Nanobody variants against the iron-sensing regulator FeoC

The starting design is a nanobody (VHH) that sits on a largely helical face of FeoC, a ferrous iron-sensing transcriptional regulator from Sodalis.

Target sequence: MQLRDALELMGQADARALSLRLRLPQAMAAAMLERLEMMGQAERMTGDDTTAGACRACSRSARCRLPCYRLRSPAA

Starting design: EVQLLESGGGEVQPGGSLRLSCAASGFTVRDYFMSWYRQAPGKQREWVSVILTGGIIEYAESVKGRFTISRDNAKNTLYLQMSSLRAEDTAVYYCAKWVLDAGYLTAYWGQGTLVTVKP

Residues are numbered sequentially along each chain, without an antibody numbering scheme. The binder's framework residues Gln44 and Trp47 meet the target loop from Arg23 to Pro25. Its CDR2 loop covers target Pro25 to Met28, CDR1 touches target Ala31, and CDR3 reaches target Gln2, Leu24, Met28 and Met32. All structures and outcomes here are computed rather than measured, with each effect judged by comparing how predicted interfaces score.

1. What does the binder swap Phe33Trp do in CDR1? Result: Predicted binding is stronger than for the starting design, and the swap is kept. Phenylalanine touches only target Ala31, whereas tryptophan also lies against Met28 and Met32. The larger ring probably covers more of this nonpolar helix face.

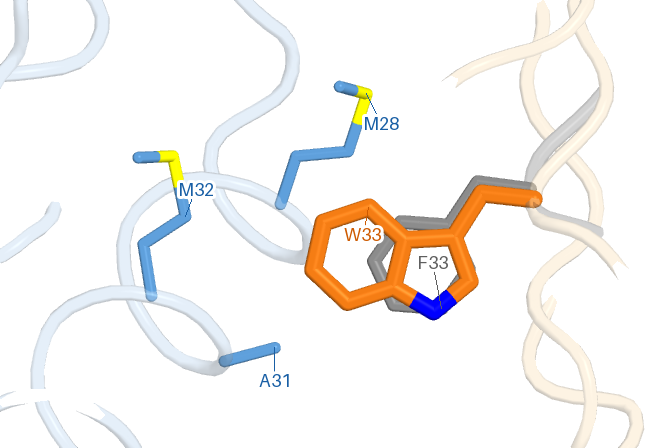
Phe33Trp, with the old side chain in gray, the new one in orange, and target Met28, Ala31 and Met32 in blue. In every panel, a dashed line is a polar contact in that particular model; only those that persist from model to model count as bonds in the text.

2. How does Leu52Asp + Tyr104Phe compare with the best design so far? Result: It is far inferior by the score and is dropped. Binder Leu52 normally rests on target Ala27, and binder Tyr104 on target Gln2 and Arg4, but the variant cannot be placed reliably. This pair alone cannot separate the added charge from the lost hydroxyl.

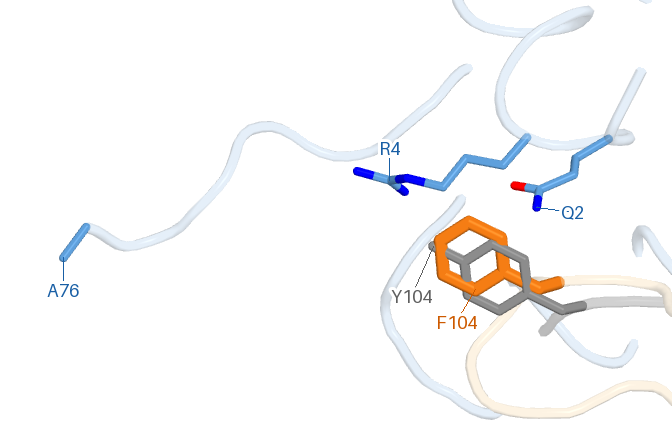
Tyr104Phe beside target Gln2, Arg4 and Ala76.

3. Does Ala102Phe in CDR3 make a difference? Result: Computed binding is essentially unchanged, so alanine stays. It only grazes target Met39 and Gln41, and phenylalanine merely brushes Met39. At this edge of the interface, a ring seems to find little to cover.

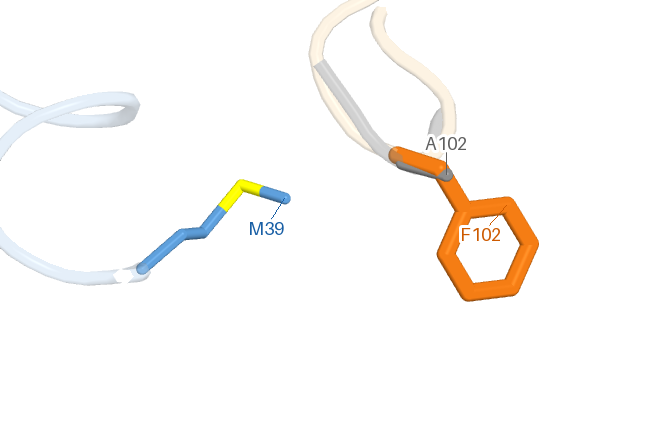
Ala102Phe near target Met39.

4. What happens with Leu52Asp alone? Result: Predicted binding is much weaker, and leucine is retained. Its contact from CDR2 to target Ala27 gives way to a complex with no dependable arrangement. This swap is enough for a large loss, plausibly because a carboxylate is costly to bury against a methyl group.

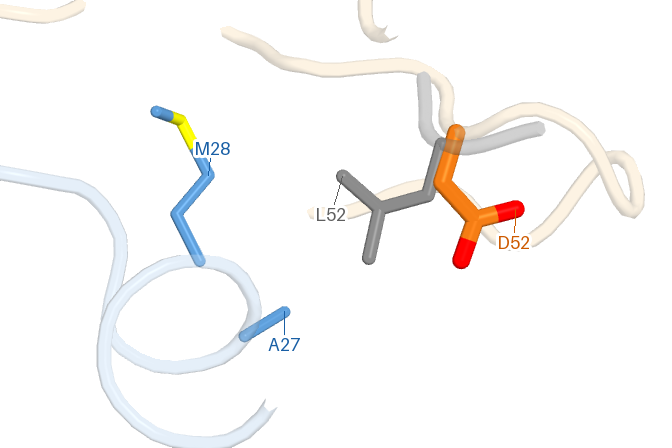
Overlay of Leu52Asp with target Ala27 and Met28.

5. How does Leu105Thr in CDR3 fare? Result: The variant is about level by the score and is not adopted. Both residues lie against target Met32 and hydrogen-bond to target Gln2 through their own backbone. Threonine's methyl group may supply enough nonpolar surface here.

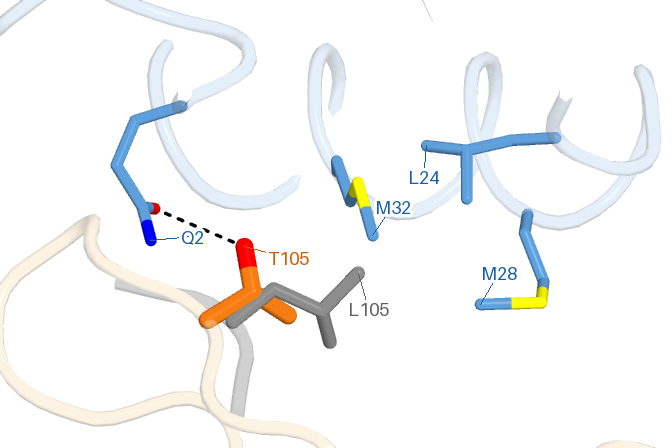
Leu105Thr among target Gln2, Leu24, Met28 and Met32.

6. What about Leu105Asn? Result: Computed binding goes down sharply, so leucine remains. No trustworthy pose emerges to show what becomes of the contacts with target Gln2 and Met32. Asparagine is close to leucine in size, which suggests that its polar amide is the difficulty.

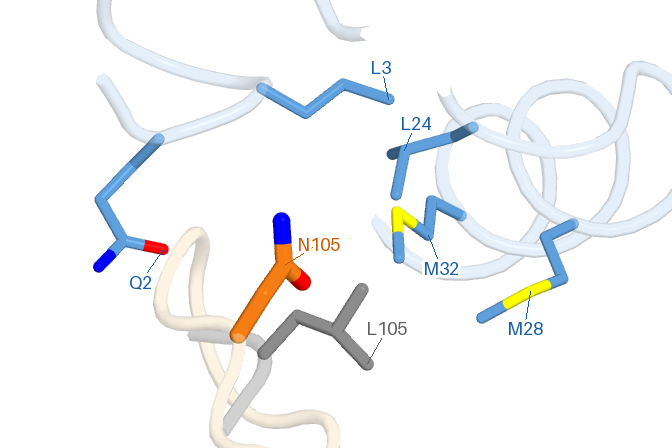
Leu105Asn with target Gln2, Leu3, Leu24, Met28 and Met32.

7. And Leu105Asp? Result: This variant is far inferior by the score and is set aside. Where leucine leans on target Met32, aspartate leaves the binder's placement uncertain. A charge probably gains little beside methionine in return for shedding its water.

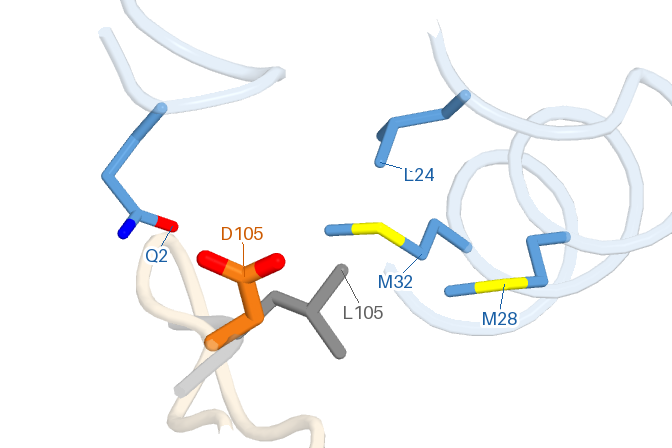
Overlay of Leu105Asp with target Gln2, Leu24, Met28 and Met32.

8. What follows from Glu58Phe in CDR2? Result: Predicted binding is far weaker, and the swap is rejected. Glutamate lies along target Pro25 to Ala27 and hydrogen-bonds to the backbone of Gln26 and Ala27, at the start of a helix. A phenyl ring cannot make those bonds, which may be why no reliable pose is found.

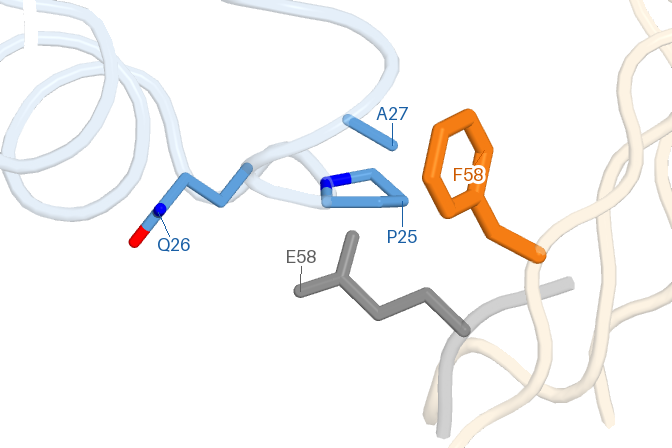
Glu58Phe beside target Pro25, Gln26 and Ala27.

9. How does Leu105Tyr compare? Result: Computed binding holds roughly steady, and leucine stays. Tyrosine preserves the backbone hydrogen bond to target Gln2 and the contact with Met32, and also reaches target Leu3 without evident benefit. Leucine, threonine and tyrosine all offer some nonpolar surface, which appears to matter more than size.

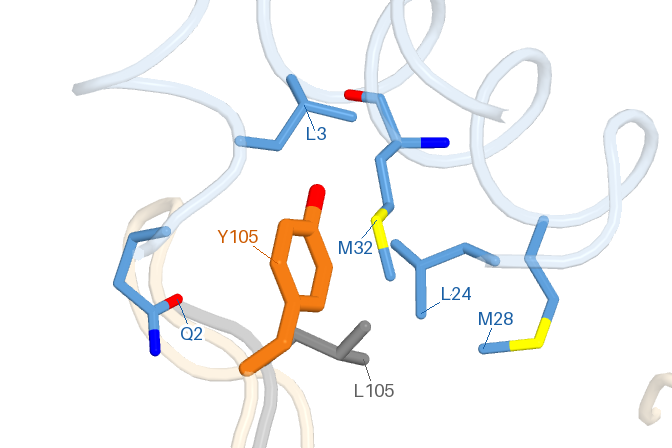
Leu105Tyr among target Gln2, Leu3, Leu24, Met28 and Met32.

10. What is the effect of Tyr104His in CDR3? Result: Computed binding goes up, and His104 joins Trp33 in the best design so far. Tyrosine rests on target Gln2 and Arg4, while histidine touches Met1 and Gln2, hydrogen-bonding to Gln2 and the Met1 backbone. Binder Gly103 and Leu105 gain backbone-to-backbone bonds with target Leu3 and Met1, respectively, although Leu105 loses its bond to target Gln2. A contact with target Met28 also passes from binder Val50 to Leu52. The smaller polar ring may let CDR3 align with the target's N-terminus.

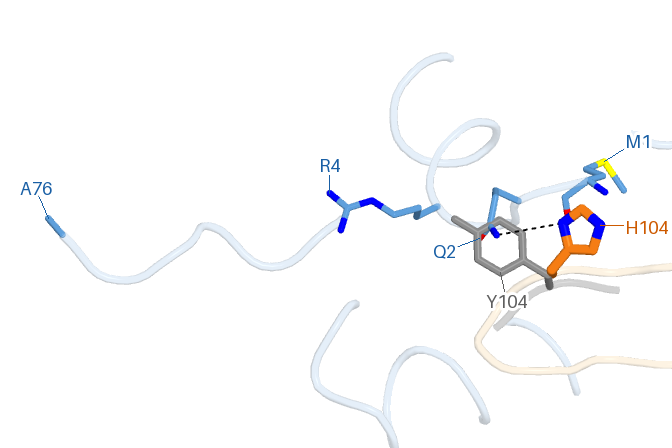
Tyr104His with target Met1, Gln2, Arg4 and Ala76.

11. How does Glu58Val fare? Result: By the score it is far inferior, and it is discarded. The binder adopts another pose, with valine against target Ala31, Met32 and Arg35, away from glutamate's site at Pro25 to Ala27. Like phenylalanine, valine has no side-chain acceptor for the target backbone, so an anchor is probably lost.

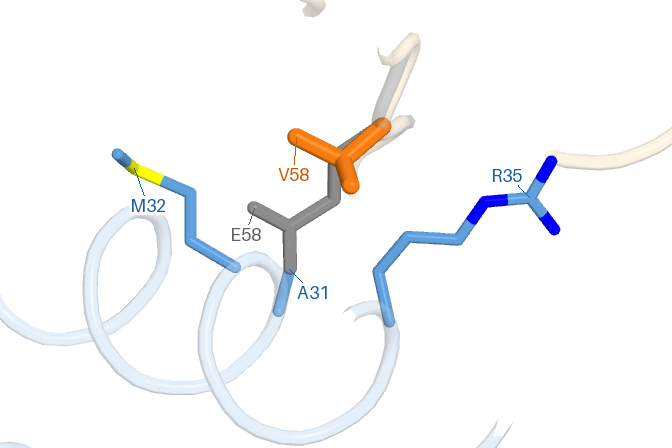
Overlay of Glu58Val with target Ala31, Met32 and Arg35.

12. What does Leu52Tyr + Leu105Arg do? Result: Computed binding goes down steeply, so both leucines stay. Binder Leu52 contacts target Ala27 and Met28, and binder Leu105 contacts target Met1, Met28 and Met32, but the variant has no convincing placement. Bulk at the first site, charge at the second, or both could be responsible.

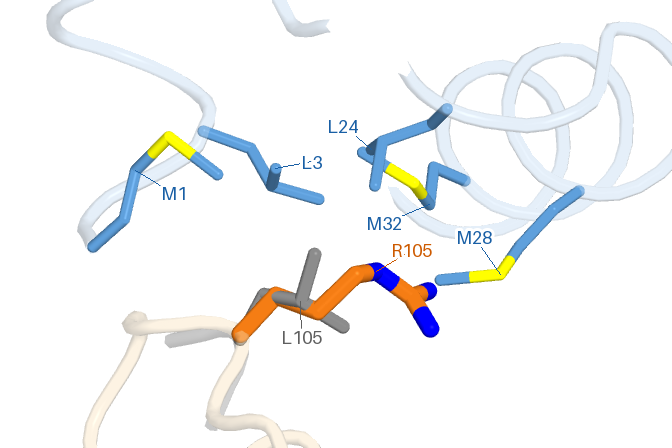
Overlay of Leu105Arg with target Met1, Leu3, Leu24, Met28 and Met32.

13. Does Val50Leu in CDR2 change anything? Result: Predicted binding is much weaker, and valine is kept. Valine sits against target Pro25, whereas the leucine variant cannot be positioned with confidence. Both are nonpolar, so the longer, differently branched chain may crowd a snug site.

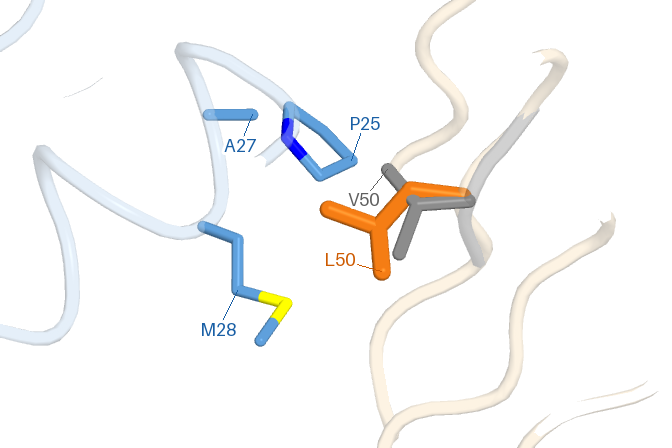
Overlay of Val50Leu with target Pro25, Ala27 and Met28.

14. How does Glu58Asp + Trp98Phe compare? Result: The pair is superior by the score, and both swaps carry forward. Aspartate keeps the contact and hydrogen bond with target Ala27 but gives up Pro25 and Gln26. In CDR3, phenylalanine covers target Leu24 and Met28, as tryptophan does. These contacts do not explain the gain, and neither swap can be credited alone.

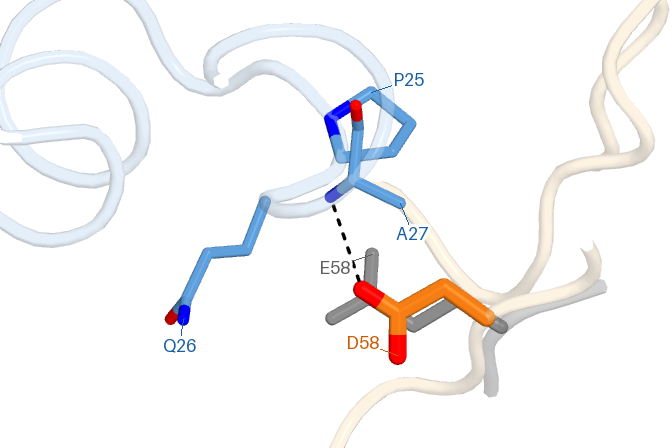
Glu58Asp beside target Pro25, Gln26 and Ala27.

15. What comes of Val50Asp + Phe98Leu? Result: Computed binding goes down a long way, and neither swap is kept. In an altered pose, aspartate forms a salt bridge with target Arg21 in place of valine's contact with Pro25. Leucine only skims target Leu9, whereas phenylalanine covers Leu24 and Met28. Lost nonpolar packing is a likely cause, though each swap's share is unknown.

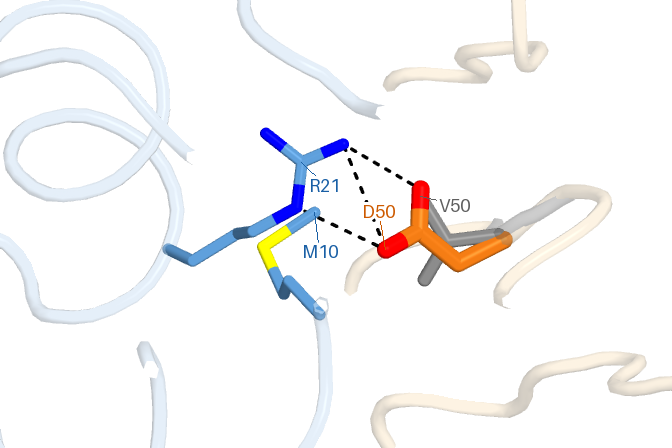
Overlay of Val50Asp with target Met10 and Arg21.

16. What does Leu100Tyr do in CDR3? Result: Predicted binding is stronger, and the swap is adopted. Leucine touches target Leu3, Met32 and Arg35; tyrosine keeps the latter two and hydrogen-bonds to Arg35 through its own backbone. Binder Trp33 now reaches target Arg35 too, and binder Leu105 regains its bond to target Gln2. Meanwhile, binder Gly103 loses its bond to target Leu3, and binder His104 lets go of target Met1. A closer fit on the helix may outweigh those losses.

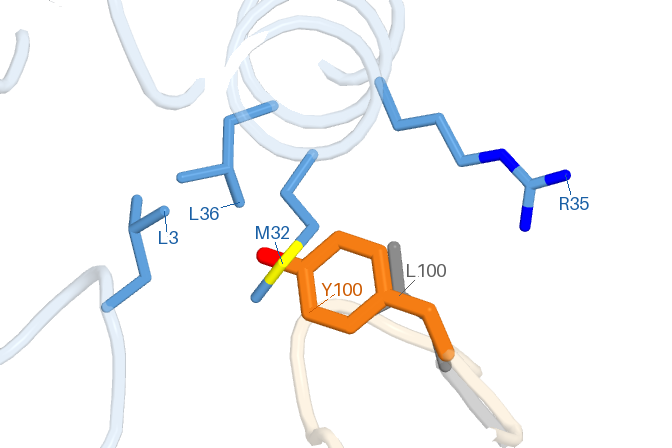
Leu100Tyr with target Leu3, Met32, Arg35 and Leu36.

The best design overall is variant 16, carrying Phe33Trp + Glu58Asp + Trp98Phe + Leu100Tyr + Tyr104His. Its predicted binding is far stronger than that of the start, and its interface is modelled with confidence.

Final design: EVQLLESGGGEVQPGGSLRLSCAASGFTVRDYWMSWYRQAPGKQREWVSVILTGGIIDYAESVKGRFTISRDNAKNTLYLQMSSLRAEDTAVYYCAKFVYDAGHLTAYWGQGTLVTVKP

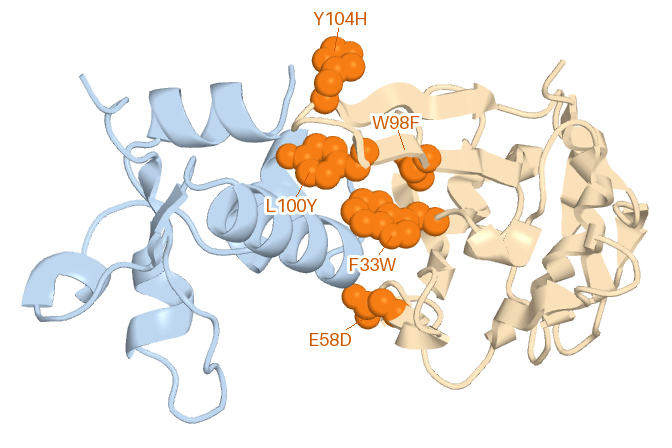
The whole final complex, with the target pale blue, the binder pale orange, and side chains that differ from the start as orange spheres.

Against FeoC, the predictions favor a binder that covers the nonpolar patch from target Leu24 to Met32. Aromatic side chains do much of this: binder Trp33 and Tyr100 lie over target Met32 and Arg35, and binder Phe98 over target Leu24 and Met28. Beside them, the binder does best with compact valine at 50, leucine at 52, and some nonpolar surface at 105, where leucine, threonine and tyrosine serve about equally.

Around that patch, the predictions favor a carboxylate at binder position 58 for the target's Ala27 backbone, and histidine at 104 near the target's N-terminus. Framework Tyr37, Gln44 and Trp47 hydrogen-bond to the target's Arg23 and Leu24 loop, though no variant tests them. The binder changes to avoid are aspartate at 52, asparagine or aspartate at 105, nonpolar side chains at 58, and leucine at 50.